Target, the chemotaxis protein CheW from Cyanophyceae: MLMLLFHVGDNLYALDSSQVVEVIAMVALRKIYHVPEYVAGFFNYHGTIVPVIDLCNLIGGITCRPRFSTRIVMVNYTAEDGRQTRLGLMAERVTETLTRPDIDSKNAPVASNVSYLGEMFMDELGIIQLIHWEHLITEAQHASLLAGGSIETNGARSN

Starting design, a 63-residue minibinder: MVIVKVIRAKSNGRLFGIVKAKNPDRPDDEGKIVAFKAFPEDEEEEMLEYIKKAVENAIKELQ

Structure prediction before any mutation:
Amino acid sequence: MLMLLFHVGDNLYALDSSQVVEVIAMVALRKIYHVPEYVAGFFNYHGTIVPVIDLCNLIGGITCRPRFSTRIVMVNYTAEDGRQTRLGLMAERVTETLTRPDIDSKNAPVASNVSYLGEMFMDELGIIQLIHWEHLITEAQHASLLAGGSIETNGARSN
Amino acid sequence: MVIVKVIRAKSNGRLFGIVKAKNPDRPDDEGKIVAFKAFPEDEEEEMLEYIKKAVENAIKELQ
């Protein structure tokens, strides 16, 4: 499993890269109102309006700082019915990749009552916690509807 | 310093072009991933061009 590492405060987290499209630099985001604070906004990604979730705010309650190592990880979630949702994940200190044998998340204890927090594992870099970003899809779809509603009325296609 | 990685994912055969940049003159610079992109299995040439541009940009930035 190829994983992309990032930081929230002093803690190290990992994203499974199997559905990562690319990592991009910070871009200007347009604000979405009436959404949780961890929804950072949306932007036009190659002709598609994509919402961005701030993982530092979501996990640690503090908005990502706009440092050079702060990045947006673009992911494409494919549902079991083939429907696709595109999402940006903003994260600090996106500095490294890690390859590990596949982790059986069914056997890992739930780290909390928060569904996006996955198993913890030991590495020479320290304790790393996997993030199940696919559990954020409901909030991303809601944000996409709010953002896309203003765009779809002008003939934009959600592909 | 610019580090390039090319990885083939075993699960779906996708190719990953990865570029990391670190300023060796700054000991507190942990580096950063400046380019990371997935490509279909049959788009190796597209991945190599992406990496080439990412390396060129990273070298300019480190100067």

The site spans several target strands and their neighbouring loops. The binder's third strand pairs with the target backbone, binder Ile33, Phe36 and Ala38 meeting target Val94, Val23 and Val21, respectively. Target Leu2, Leu4, Val20 and Val23 form a hydrophobic patch, with target Glu96 and Thr97 alongside and target Phe68 on a flanking loop. All structures and binding changes here are computed predictions, with nothing measured at the bench.

Each trial is compared with the reference, the best design so far, and its replacements carry forward only where stated.

## Trial 1

For this binder, E30D with V34Y is predicted to hinder binding. Binder Glu30, in a loop, forms a salt bridge with target Arg93, while binder Val34 only grazes target Phe68 and Arg71. Aspartate has less reach and tyrosine needs more room, but the variant has no reliable pose to show which matters.

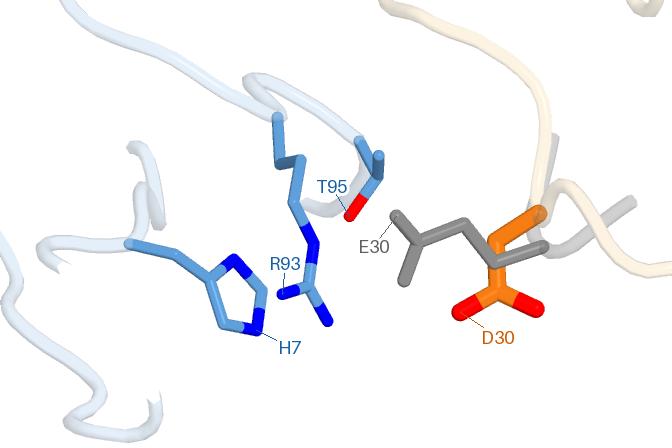
E30D beside target Arg93 and Thr95, with the old side chain gray, the new one orange and target residues blue. In every panel, a dashed line is a polar contact in that particular model; some don't hold up in repeat predictions, and the text doesn't count them.

## Trial 2

The N12S, R14E, F36R variant is modelled as a far weaker binder. Binder Phe36 covers the hydrophobic patch, and binder Arg14 hydrogen-bonds to the backbone of target Ser18 and Val20. No dependable complex emerges, plausibly because arginine brings charge into the patch and glutamate cannot donate those bonds.

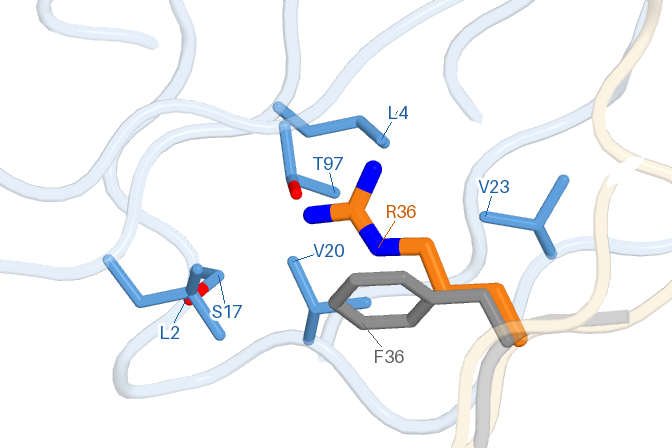
F36R laid onto the reference pose, among target Leu2, Leu4, Val20 and Val23.

## Trial 3

I18L, K20S and F36H render the binder much less sticky in the prediction. On the binder's second strand, Ile18 touches target Thr97 and Lys20 pairs with target Glu96. The new pose is uncertain, but serine cannot keep that salt bridge, and histidine is probably too polar for the patch.

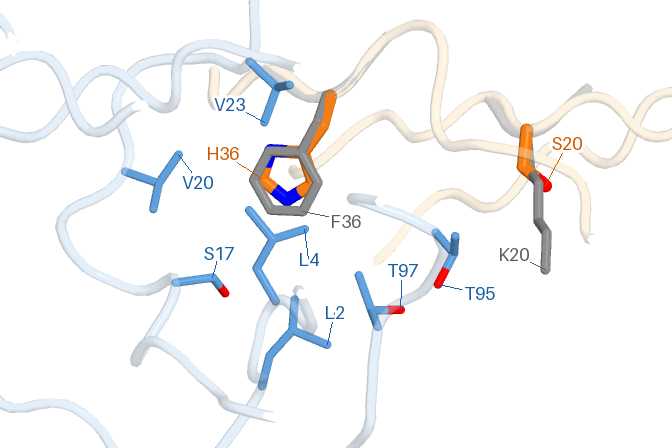
F36H and K20S with target Leu2, Leu4, Val23, Thr95 and Thr97.

## Trial 4

Following I33K, K37R and Y50A, the complex is expected to be far less stable. Binder Ile33 lies against target Thr95 and Glu96, and binder Lys37 against target Glu22, which binder Tyr50 hardly reaches. The variant cannot be placed reliably. Losing a branched, strand-favoring isoleucine may loosen the backbone pairing.

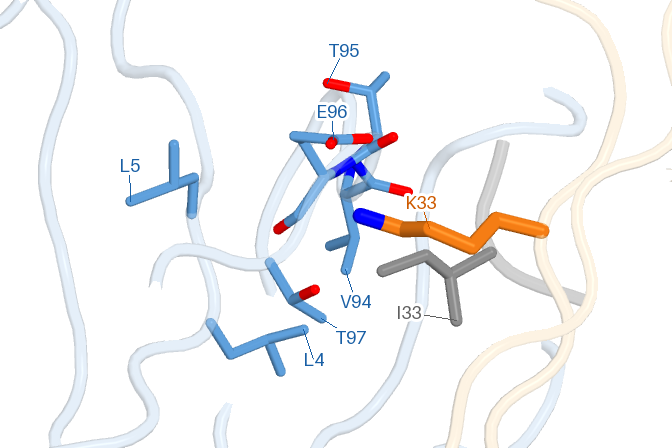
I33K laid onto the reference pose, near target Val94, Thr95 and Glu96.

## Trial 5

Computationally, the binder carrying A38F and E61L binds much less favorably than the reference. Binder Ala38 pairs with target Val21, and Glu61 on the binder's helix rests against target Phe68. A large ring may crowd the paired strands, though no trustworthy pose confirms this.

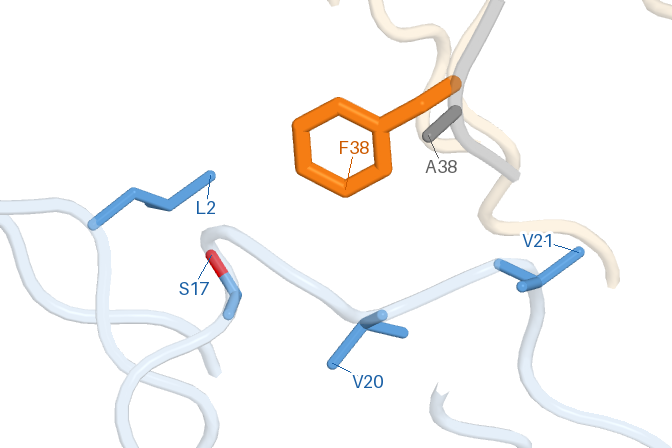
A38F beside target Leu2, Ser17, Val20 and Val21.

## Trial 6

Introducing K5N, R14L and I33H sharply lowers predicted affinity. The replacements remove the charge that binder Lys5 offers target Glu96 and the donors that binder Arg14 offers the target backbone. They also put a polar ring at binder position 33. Any of these could explain why the variant docks unconvincingly.

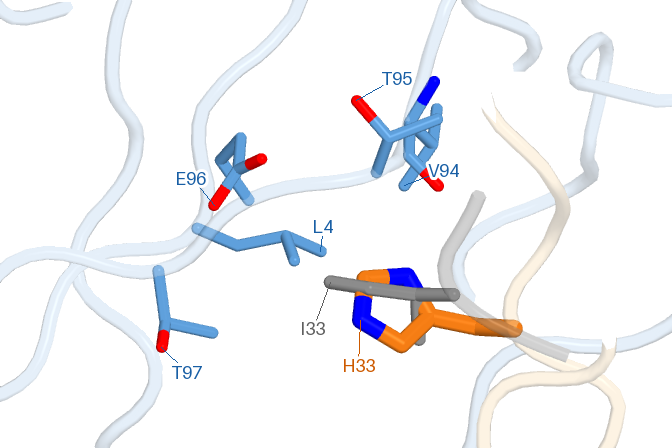
I33H with target Leu4 and Val94 through Thr97.

## Trial 7

F16L with F36I is predicted to hinder binding greatly. Both binder phenylalanines touch target Leu2, and Phe36 spreads across the rest of the patch. Smaller aliphatic side chains probably cover this surface less fully, although their placement is unresolved.

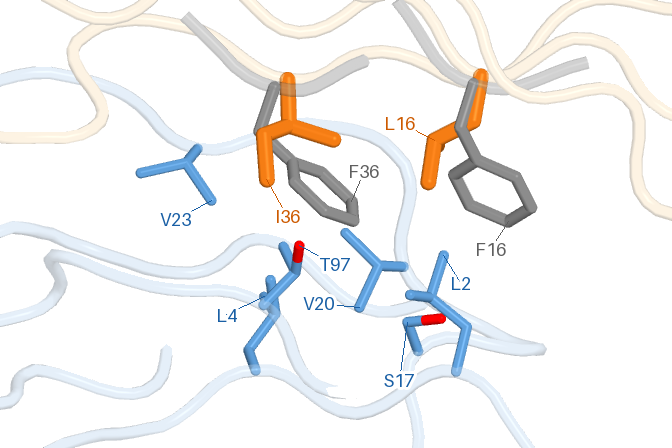
F36I and F16L with target Leu2, Leu4, Val20 and Val23.

## Trial 8

The K5H, R14Y, G31N variant is modelled as a stronger binder and becomes the reference. Binder His5 and Tyr14 keep none of their predecessors' steady contacts, binder Asn31 only brushes target Thr95, and binder Ile7 leaves target Leu2. Elsewhere, binder Arg26 gains contact with target Phe68, and binder Glu30 hydrogen-bonds to target Ser69. A better-seated loop may outweigh the losses, but no single replacement can be credited.

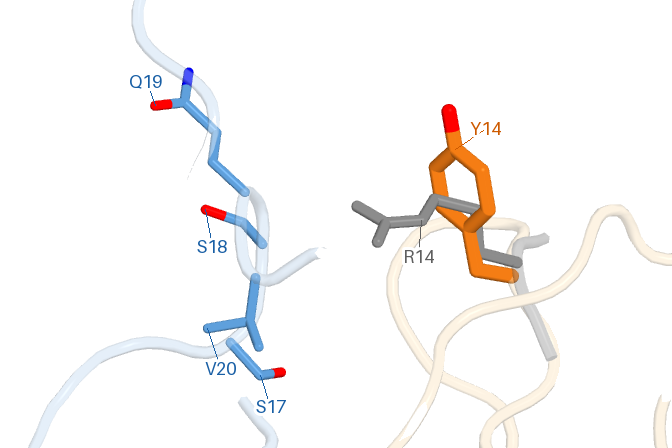
R14Y beside target Ser17 through Val20.

## Trial 9

K20Y, Y50K and E61Y leave the modelled binder far less sticky, with no settled pose. In this reference, binder Lys20 and Glu61 form salt bridges with target Glu96 and Arg71, while binder Tyr50 is peripheral. Neutral tyrosines can keep neither bridge, which likely contributes.

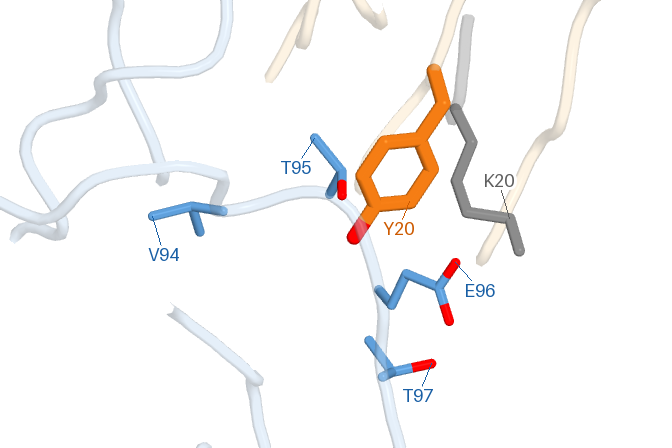
K20Y beside target Val94 through Thr97.

## Trial 10

Following A9L, N12L and F36I, the predicted complex is much less stable and its geometry uncertain. Binder Ala9 and Asn12 only skim target Leu2 and Ser18. Suspicion therefore falls on losing the broad contact of binder Phe36, though the added leucines could also crowd the site.

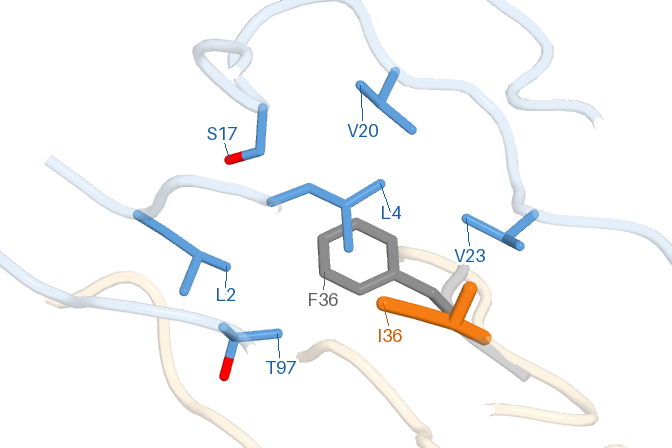
F36I laid onto the reference pose, among target Leu2, Leu4, Val20 and Val23.

## Trial 11

Computationally, the binder carrying F16L, I33V and K37L compares very poorly with the reference. Binder Phe16 contacts target Leu2 and Ser17, binder Ile33 lies along target Val94 to Glu96, and binder Lys37 meets target Glu22. No clear pose results. Shortening all three may thin the packing along the interface.

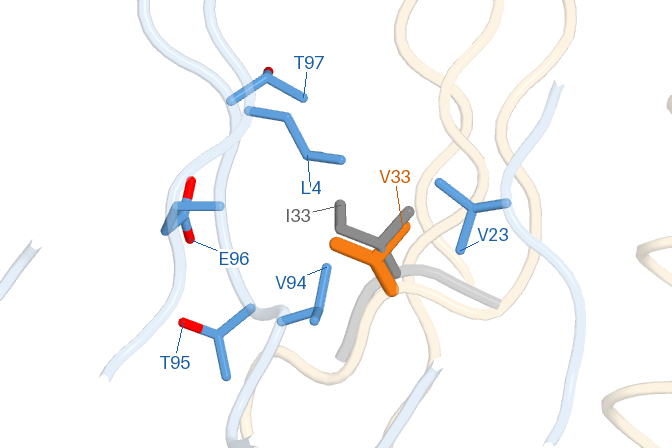
I33V laid onto the reference pose, near target Leu4, Val23 and Val94.

## Trial 12

Introducing E30M, I33V and V34Y greatly lowers predicted affinity. Binder Met30 loses the glutamate's links to target Ser69 and Arg93, while binder Val33 keeps its pairing with target Val94. Binder Tyr34 hydrogen-bonds through its backbone to target Arg71, which loses its salt bridge to binder Glu61. New hydrogen bonds from binder Asp29 to target Phe68 and Ser69 apparently cannot offset the lost charge pairs.

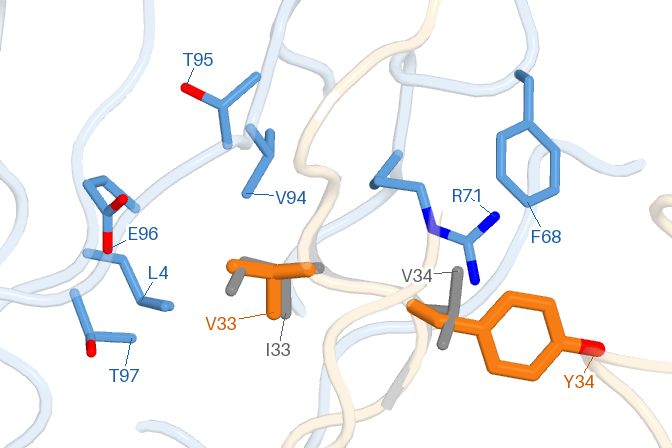
I33V and V34Y with target Phe68, Arg71 and Val94.

## Trial 13

R8K with D29P is predicted to help binding, and both carry forward. Neither binder position contacts the target steadily, before or after. Binder Lys20 gains packing against target Glu96 and binder Val34 against target Phe68, while binder Arg26 and Glu30 release target Phe68 and Ser69. Proline may stiffen the loop, but the contacts do not clearly explain the gain.

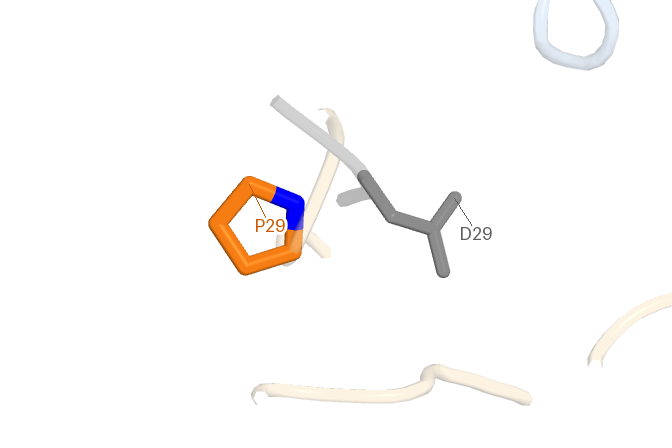
D29P, with no target residue close enough to draw.

## Trial 14

The P29D, E30D, K32I variant is modelled as a much weaker binder. Binder Asp30 retains the salt bridge to target Arg93 but loses target Thr95, and binder Ile32 touches target Ser69 as well as Phe68. Binder Ile18, Lys20 and Ile33 lose packing against target Thr97, Glu96 and Leu4, respectively, suggesting a loosening well beyond the replaced residues.

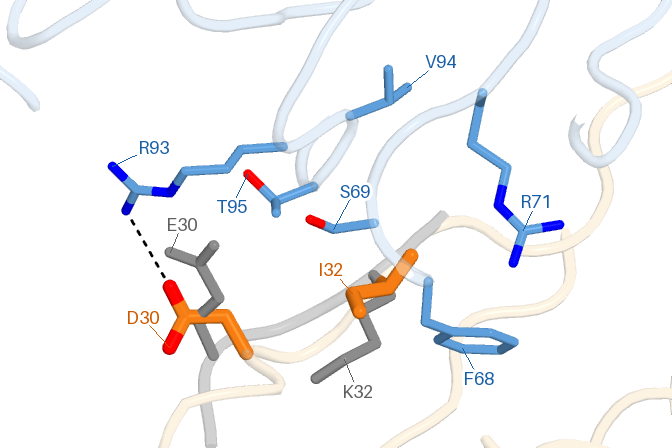
K32I and E30D with target Phe68, Ser69, Arg93 and Thr95.

## Trial 15

P29D, V34Y and E61K make the binder far less sticky by computation. Binder Val34 and Glu61 both lean on target Phe68. Tyrosine may overfill that space and lysine may repel target Arg71, though the pose is too doubtful to tell.

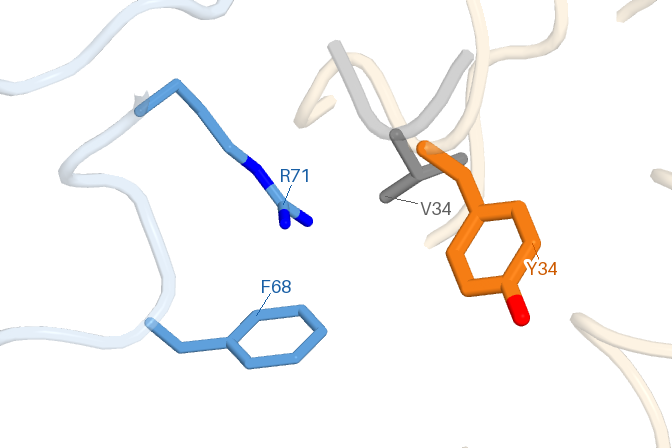
V34Y beside target Phe68 and Arg71.

## Trial 16

Following A9S, I33L and F36L, the complex is predicted to be far less stable. The binder shifts, and its Ser9 has no steady contact. Binder Leu36 keeps the backbone pairing but packs only against target Leu4 and Val23, while binder Leu33 leaves target Val94 for Phe68. Reduced patch coverage and lost strand pairing probably outweigh a new salt bridge between binder Lys32 and target Glu96.

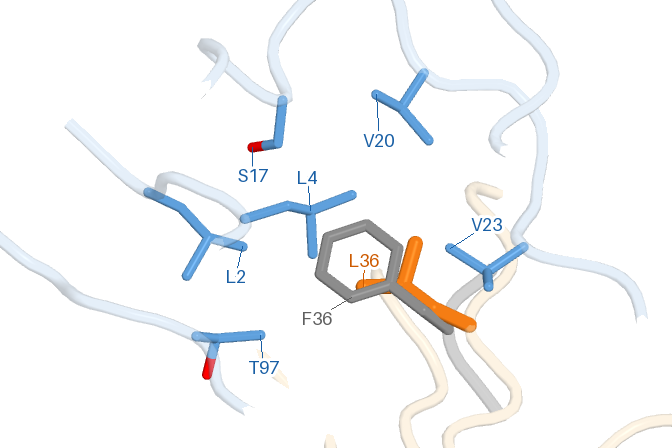
F36L among target Leu2, Leu4, Val20 and Val23.

## Trial 17

Computationally, the binder carrying S11D and V34Y binds much less favorably and finds no reliable pose. Binder Ser11 sits at the fringe of target Leu2, where a charge may be unwelcome. Tyrosine again replaces the binder's compact Val34 beside target Phe68, consistent with crowding there.

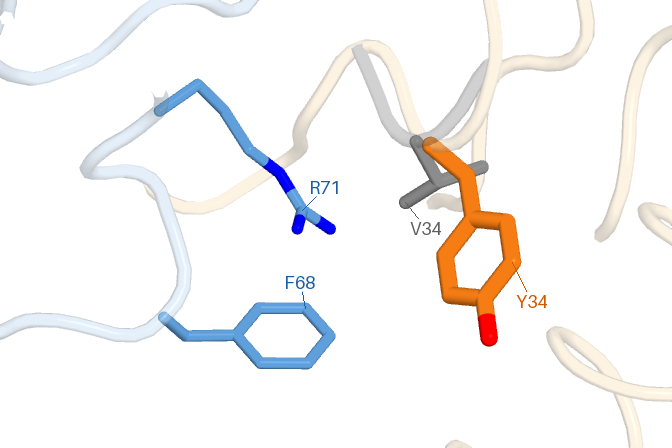
V34Y with target Phe68 and Arg71.

## Trial 18

Introducing K20T, F36W and E61V steeply lowers expected affinity and leaves the pose undetermined. Threonine cannot form the salt bridge to target Glu96, and valine may not reach target Phe68. Tryptophan keeps binder position 36 aromatic but may be too large for the patch.

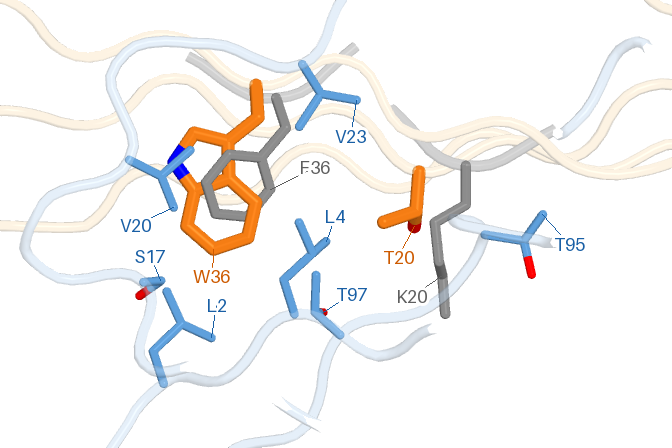
F36W and K20T with target Leu2, Leu4, Val23, Thr95 and Thr97.

## Trial 19

Together, Y14R, P29D and K32I are predicted to help binding, and all are kept. Restored binder Arg14 hydrogen-bonds to the backbone of target Ser17, Ser18 and Val20, where tyrosine has no steady hold. The pose shifts: binder position 32 moves from target Phe68 to Thr95, binder Glu30 trades target Arg93 for Phe68, and binder Lys20 takes over target Thr97 from binder Ile18. P29D and K32I also appear in trial 14, so the opposite outcome here reflects restoring binder Arg14, keeping binder Glu30, or both.

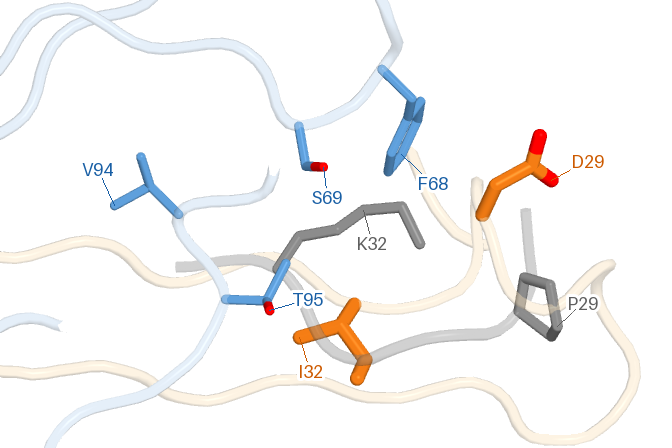
K32I and P29D with target Phe68, Ser69, Val94 and Thr95.

## What the target wants

The best design overall comes from trial 19: MVIVHVIKAKSNGRLFGIVKAKNPDRPDDENIIVAFKAFPEDEEEEMLEYIKKAVENAIKELQ

It differs from the start by K5H, R8K, G31N and K32I, and is predicted to bind far better, with a confidently modelled interface.

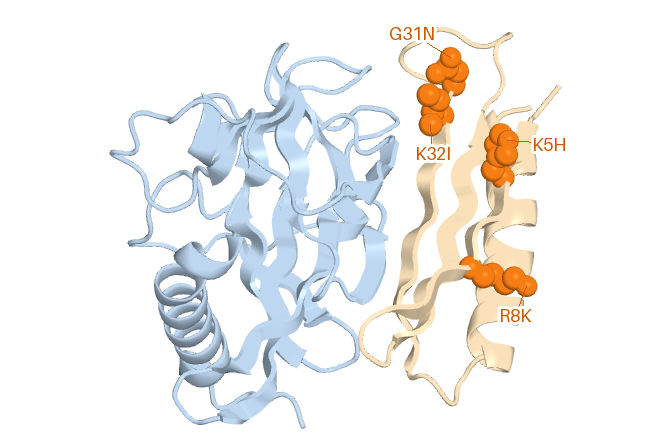
The final complex, with the target pale blue, the binder pale orange and side chains that differ from the start as orange spheres.

The predictions favor a binder strand that pairs with target Val21 and Val23 and sets binder Phe36 on the hydrophobic patch. Every variant with a charged, polar, aliphatic or larger aromatic residue there fares far worse. Since replacements always come in groups, this and the other preferences are inferences.

Around that anchor, the predictions favor binder Lys20 opposite target Glu96, binder Lys37 against target Glu22, and a small residue at binder position 38. Binder Arg14 supplies hydrogen bonds to the target backbone in the final pose, although an earlier improvement does without it. Branched hydrophobic side chains complete the packing: binder Ile18 on target Leu2, binder Ile32 and Val34 on target Thr95, and binder Ile33 and Leu62 on target Phe68.

On the binder, the predictions argue against replacing Phe36, Ile33 or Lys20, shrinking Phe16, enlarging Val34 to tyrosine, or giving up the glutamates at positions 30 and 61.